The target was the transposable element P transposase-like GTP-binding insertion domain-containing protein from Aphidinae.

Target sequence: MNVKLAAQIFSNSVAAGLKYYREYQKVPELENSLETENFSNLFNNIFDALNRKFPAEGIRQNSKDFKVLEDGITFINSWEQNLLDQKIMESEFLTKQTADGLRVTMKSTIELAKYLLQSGFRYVLSNKMNQDRLEVIY

Starting minibinder sequence: MSKETHLMIIFLNIISIILSLEDKGEEEFFKDFEKNLDELLESAKKQGVEIDEKEIKKTAFAEAKEFLKNR

The predicted pose of the binder on its target:
């Protein structure tokens, strides 16, 4: 799967969904709750970590992106456990396809970034880890 | 759960549908995308989630078209 394209699509769709909701729903009680803000921040941080494309923001040994992605996996696991414990409805969780895809993508990004840094790279561009679309500069 | 959070969940699921169809030809892609999208939205409605189905589908098809253009 093209991880770069997946990360871009997830980021664009979250932004589009929030923008559409606020533009269509001009109701005062739709002010940001702490829950909504935390959810949005979590996924924005995940998608930023999955889409690092400039050297200044590249993933390094001490980058917070590792914790962001690890905490993201833990969050989805705990969220899924609430569904399994019947504390939430199916509509209050991701589909199995979505949850599995996110966890696989986050886990593979962590593992590949660690491998490349241990191999001598000074930083890793998560946006560029998928080679399907790379045009090699010769 | 807030309406904004439900919407974010729905769009995360929509993107997962798009990616599951990434290898299909354009005609089959849109046929299968619409089918999976309709099933997702019907499931949400059955669980009592109030959604603007027309506007969600409009946005979802725009994302699917952009995906195909750039794949």

Every structure and binding outcome described here was predicted computationally, and none was measured.

## Candidate 1

The starting binder, the first template, received T5V and T59E. T5, in helix 1, had hydrogen-bonded to target T36 and rested against F39; T59, in helix 3, had grazed target A16. Predicted affinity increased, and this candidate became the template. V5 contacted target E35 and F39. A nonpolar group may suit that aromatic neighbor, although E59, which made no stable contact, could also have contributed.

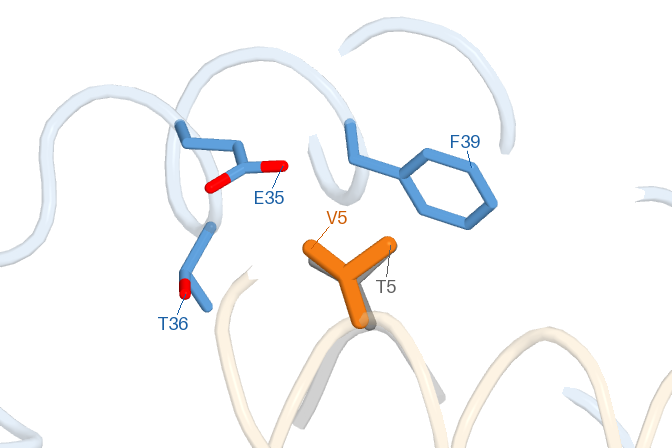
T5V beside target E35, T36 and F39, with the old side chain gray, the new one orange and target residues blue. Throughout, dashed lines are the polar contacts of just the one model drawn; the text goes by what most predictions agree on, which may be fewer bonds.

## Candidate 2

L12V shortened a helix 1 leucine nestled among target F39, F43, F47 and L94, while L40M replaced a helix 2 residue bordering target T95. The candidate scored far below the template and could not be placed reliably. Valine may have been too short to fill this hydrophobic pocket.

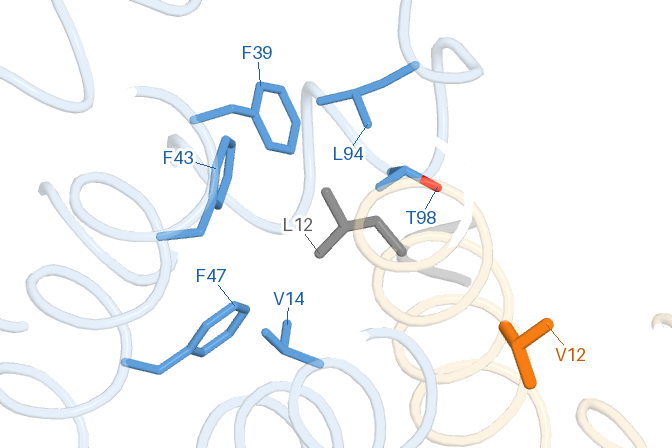
L12V overlaid on the template pose, near target F39, F43, F47 and L94.

## Candidate 3

N13T and S16N altered two polar helix 1 residues. N13 had hydrogen-bonded to target T95 and T98, and S16 to target Q97 and T98. Predicted affinity decreased sharply, and no dependable binding mode emerged. Threonine may lack the reach of the N13 amide, but the two mutations were not separated.

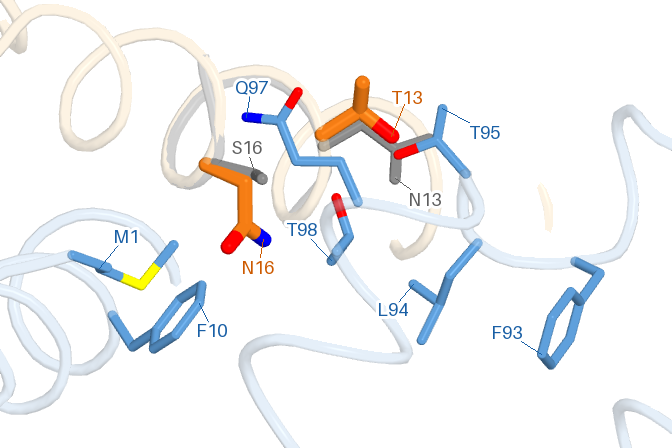
S16N and N13T overlaid on the template pose, with target T95, Q97 and T98.

## Candidate 4

This candidate combined L7V, L12I and V49H. L12 had occupied the hydrophobic pocket, while L7 and the loop residue V49 had brushed target Y21 and S91, respectively. It scored below the template. V7 met target G17 and Y20, and H49 hydrogen-bonded to target S91. I12 exchanged target F47 for F10, suggesting that branching near the backbone fitted the pocket less well.

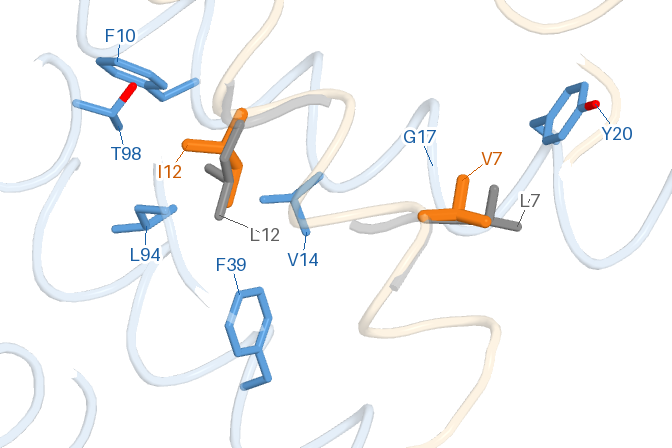
L12I and L7V with target F10, G17, Y20 and F39.

## Candidate 5

S16Q and L19F enlarged helix 1 residues that had contacted target Q97 and T98, and A6, respectively. Q47S shortened a helix 2 glutamine bonded to the backbone of target E90 and S91. Predicted affinity decreased. F19 added contacts with target L5 and I9, Q16 formed no hydrogen bonds, and S47 bonded only to target S91. Serine probably could not reach that loop's backbone.

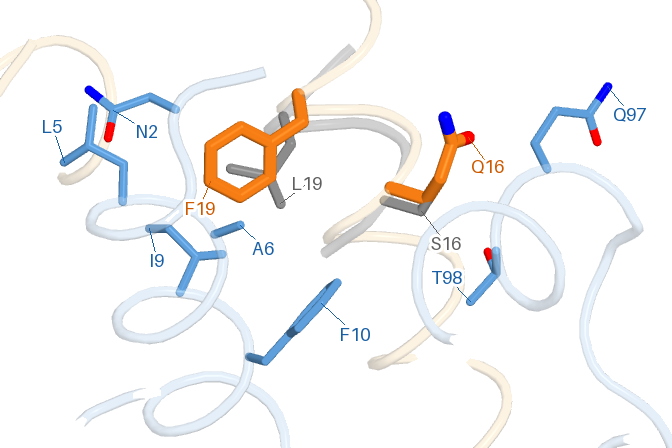
L19F and S16Q with target L5, A6, I9, Q97 and T98.

## Candidate 6

L19N replaced the leucine lying against target A6, and E63D shortened a helix 3 glutamate hydrogen-bonded to target S13. The candidate scored above the template and replaced it. N19 lightly touched target M1, N2 and A6, while D63 only grazed target S13. These sparse contacts did not explain the gain.

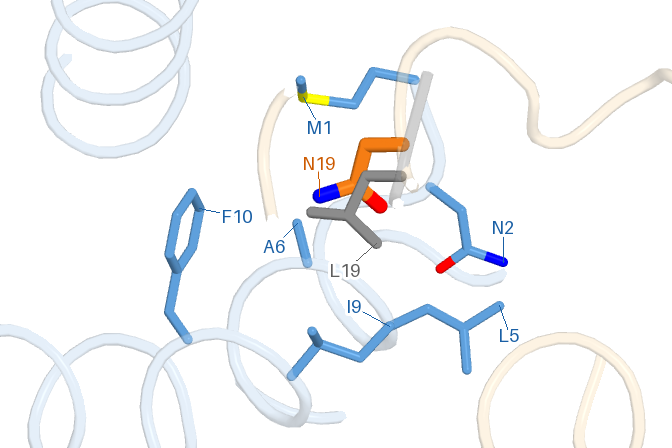
L19N near target M1, N2 and A6.

## Candidate 7

E4D, S16A and E22D came next. E4, early in helix 1, had leaned on target Y21 and hydrogen-bonded to T36. S16 had bonded to target Q97 and T98, and the loop residue E22 had no stable partner. A large decrease in predicted affinity followed. The binder shifted, D4 lost target Y21, and neither D4 nor A16 formed hydrogen bonds, although binder S20 gained one to target Q97. Aspartate may have been too short to span target Y21 and T36.

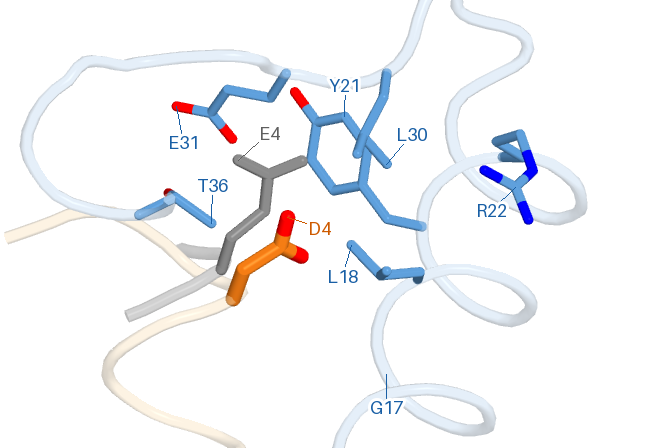
E4D with target G17, Y21 and T36.

## Candidate 8

M8F changed a helix 1 methionine surrounded by target V14, T36, F39 and S40, while F11M and D63N changed residues adjoining target S13. The candidate scored far below the template. F8 reached target F43 and N63 bonded to target S13, but binder I9 and L12 both lost target F39. The rigid ring at position 8 may have crowded out its neighbors.

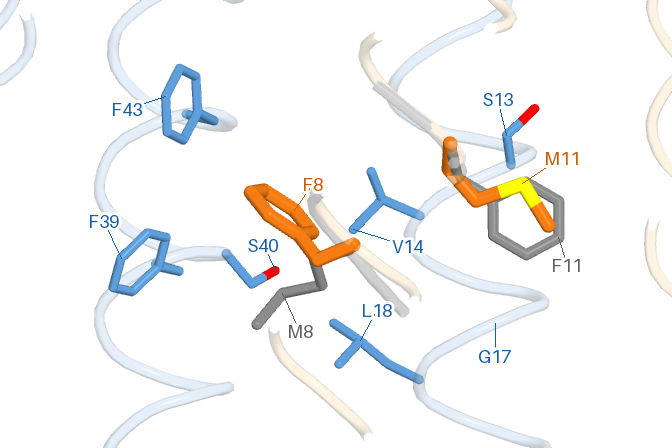
M8F and F11M with target S13, V14, F39 and F43.

## Candidate 9

V5A trimmed the valine against target E35 and F39, while N13S and S16Q altered the residues bonded to target T95, Q97 and T98. Predicted affinity decreased steeply, leaving the binder's placement uncertain. Reduced nonpolar contact and a disturbed hydrogen-bond network were both plausible causes.

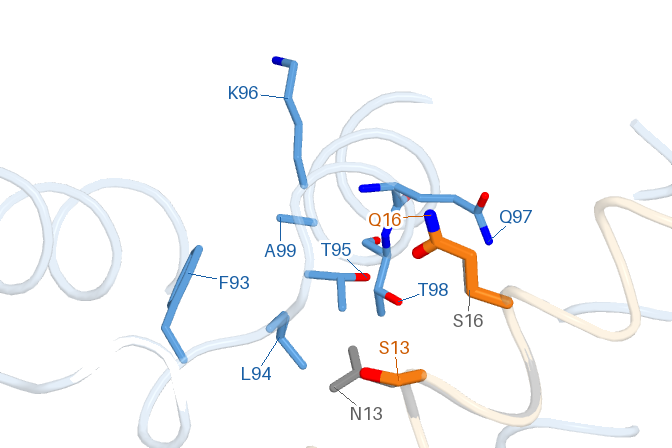
S16Q and N13S overlaid on the template pose, near target T95, Q97 and T98.

## Candidate 10

N13S was paired with S20D in helix 1. N13 had bonded to target T95 and T98, whereas S20 had only skimmed target Q97. The pair scored far below the template, with no reliable complex. Serine probably could not reproduce the amide's bonds, though the added charge at position 20 may also have hurt.

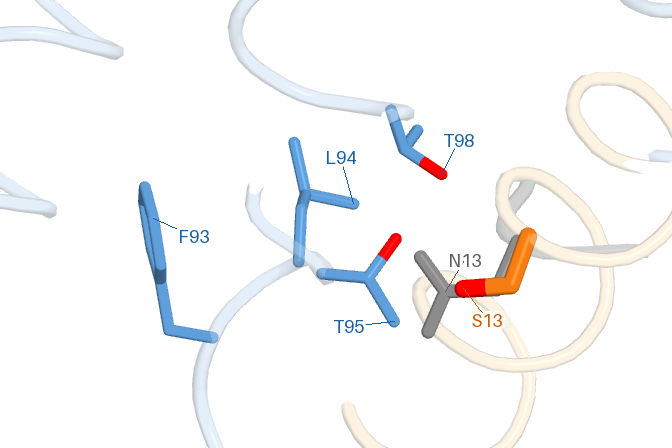
N13S overlaid on the template pose, beside target T95 and T98.

## Candidate 11

E4V removed the glutamate spanning target Y21 and T36, and I17G removed a helix 1 side chain grazing target Q97. Predicted affinity decreased greatly, and the binding mode was unresolved. Valine cannot make side-chain hydrogen bonds, and glycine at position 17 may have loosened the binder's fold.

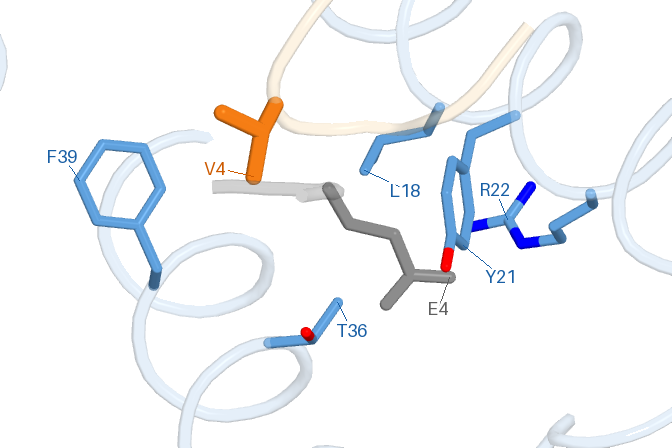
E4V overlaid on the template pose, near target Y21 and T36.

## Candidate 12

L12F enlarged the leucine enclosed by target F10, F39, F43, F47 and L94, and S16N replaced the serine bonded to target Q97 and T98. This candidate scored far below the template. Its position on the target was uncertain, perhaps because the pocket had no room for another ring.

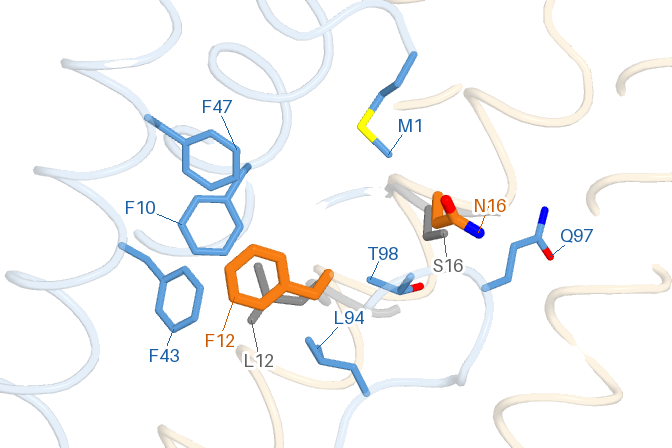
L12F and S16N with target F10, F43, F47, Q97 and T98.

## Candidate 13

K3F and H6L made the start of helix 1 more hydrophobic, where K3 had lain against target Y21 and H6 against target E92. Predicted affinity decreased sharply, and no trustworthy contacts could be assigned. Polar side chains may better suit these sites, particularly beside the target's glutamate.

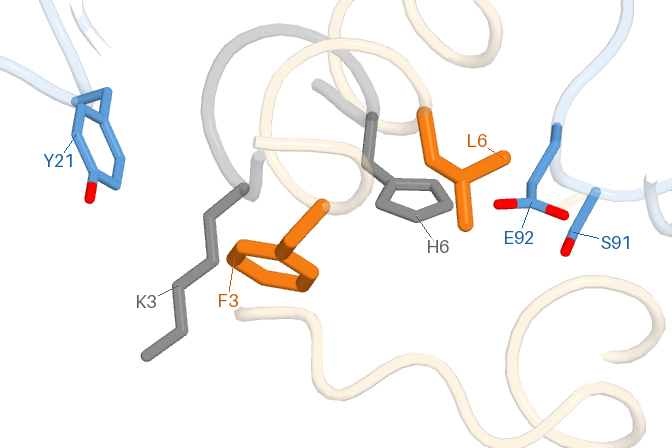
K3F and H6L overlaid on the template pose, with target Y21 and E92.

## Candidate 14

I15P replaced a helix 1 residue contacting target I9 and F10, while R71H changed the binder's last residue, which had no stable partner. The candidate scored far below the template and lacked a credible pose. Proline, unable to donate a backbone hydrogen bond, probably disrupted the helix.

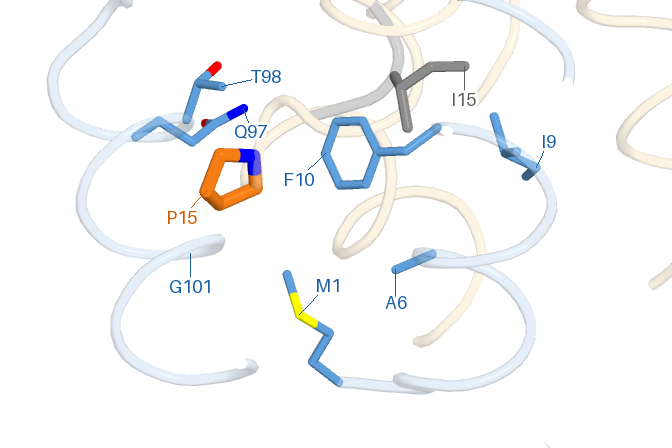
I15P overlaid on the template pose, near target A6, I9 and F10.

## Candidate 15

L12F was combined with D63R and R71Y. L12 had filled the aromatic pocket, D63 had brushed target S13, and R71 had made no lasting contact. The decrease in predicted affinity was large, and placement was unreliable. As in candidate 12, an overfilled pocket was plausible, although L12F was never tested alone.

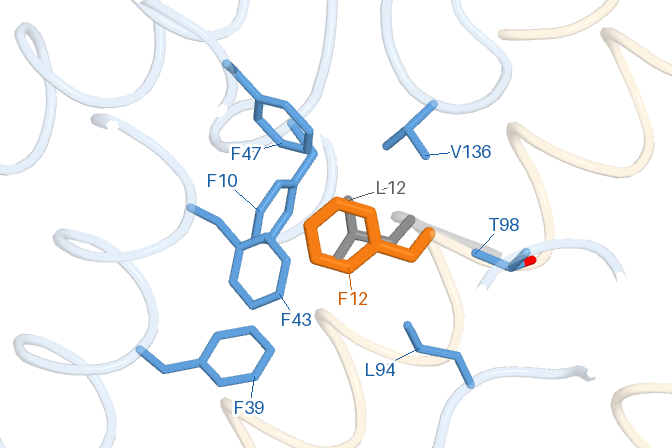
L12F among target F10, F39, F43, F47 and L94.

## Candidate 16

E4Q neutralized the glutamate beside target Y21 and T36, and I15N put an amide where isoleucine had met target I9 and F10. Predicted affinity decreased heavily, with no well-defined complex. Burying a polar group against that nonpolar patch was probably costly, and the lost charge may also have mattered.

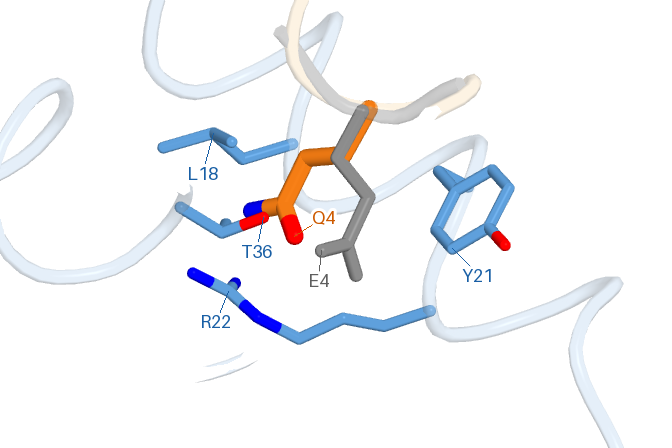
E4Q overlaid on the template pose, with target Y21, R22 and T36.

## Candidate 17

I9V shortened a helix 1 residue touching target F39, W79 and E92, and D63E restored glutamate where aspartate had grazed target S13. Predicted affinity was essentially unchanged, so the template was retained. V9 kept target F39 and W79, while E63 touched target I9 and hydrogen-bonded to N12. Preserving the aromatic contacts may have been sufficient at position 9.

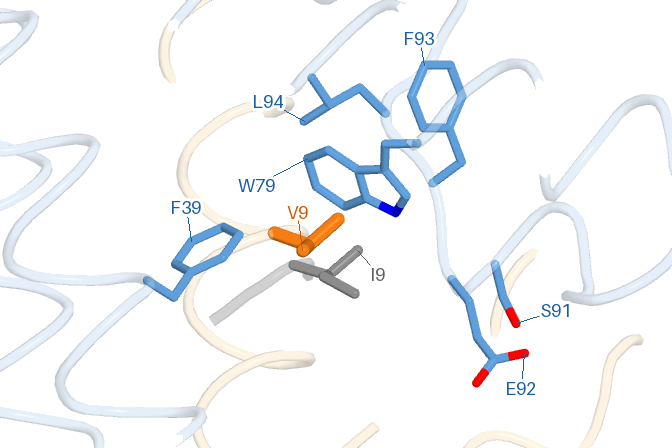
I9V with target F39, W79 and E92.

## Candidate 18

S16G removed the serine bonded to target Q97 and T98, while S43M and A44N changed helix 2 residues without stable target contacts. The candidate scored above the template and was carried forward. M43 settled against target E90 and S91, N44 brushed target S91, and G16 barely met the serine's former partners. Added contact with the target loop may have outweighed the lost hydrogen bonds, which were evidently dispensable in this combination.

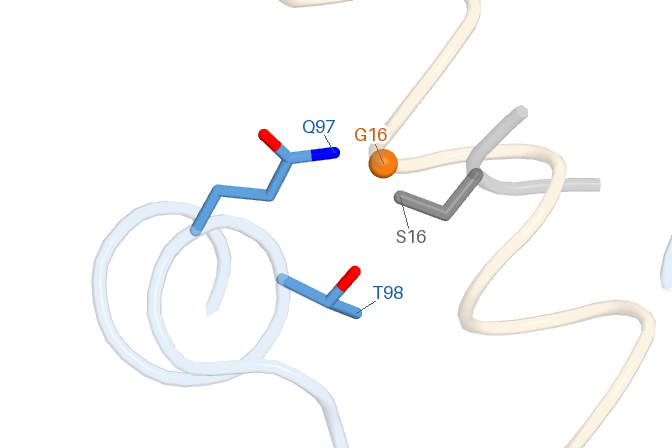
S16G beside target Q97 and T98.

## Candidate 19

M43F and N44G altered the methionine against target E90 and S91 and the asparagine grazing S91. Predicted affinity decreased sharply. F43 kept the same partners, but G44 made no stable contact, and binder Q47 lost its bond to the backbone of target E90. The bulky ring or a more flexible helix 2 may have displaced that glutamine.

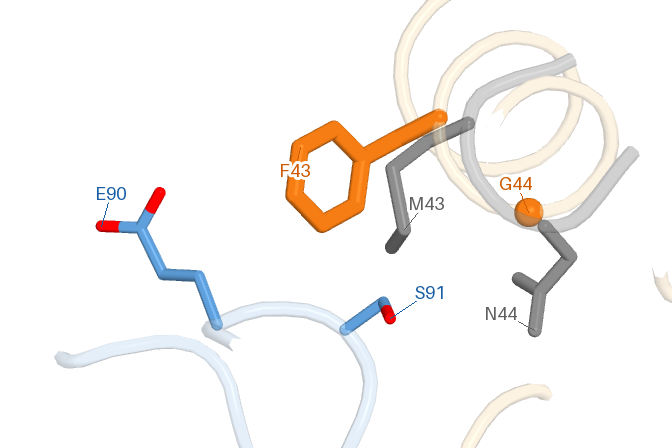
M43F and N44G with target E90 and S91.

## Final design and target preferences

Candidate 18 was the best overall and scored far above the starting binder. It carried T5V, S16G, L19N, S43M, A44N, T59E and E63D.

Final sequence: MSKEVHLMIIFLNIIGIINSLEDKGEEEFFKDFEKNLDELLEMNKKQGVEIDEKEIKKEAFADAKEFLKNR

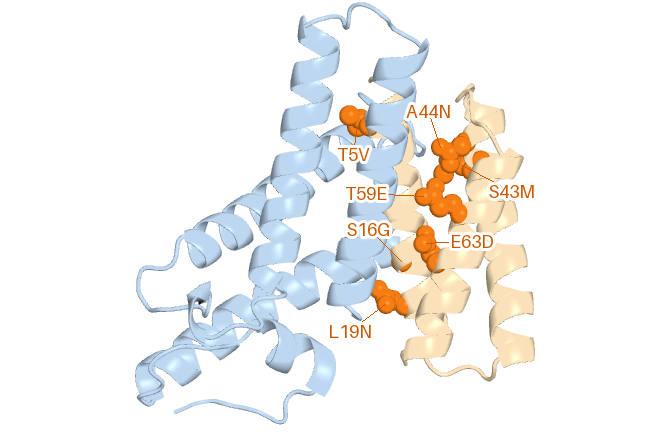
The final complex, with the target pale blue, the binder pale orange and side chains differing from the start as orange spheres.

Because mutations always came in groups, preferences at single positions remained inferences. The predictions favored a nonpolar face on helix 1, with leucine at position 12 in the pocket of target F10, F39, F43, F47 and L94, and flexible methionine at 8. Aliphatic residues at 5 and 9 flanked target F39, while hydrophobic residues at 11 and 15 covered target I9.

Around this core, they favored polar side chains with enough reach: glutamate at 4 for target Y21 and T36, asparagine at 13 for target T95 and T98, and glutamine at 47 for the backbone of target E90 and S91. Methionine at 43 suited the same loop, asparagine at 19 bonded to the backbone of target N2, and position 16 accepted serine or glycine.

The predictions disfavored candidates that resized or rebranched binder L12, shortened residues 4, 13 or 47, put rings at 8 or 43, made positions 3 and 6 hydrophobic, or placed proline or a polar residue at 15.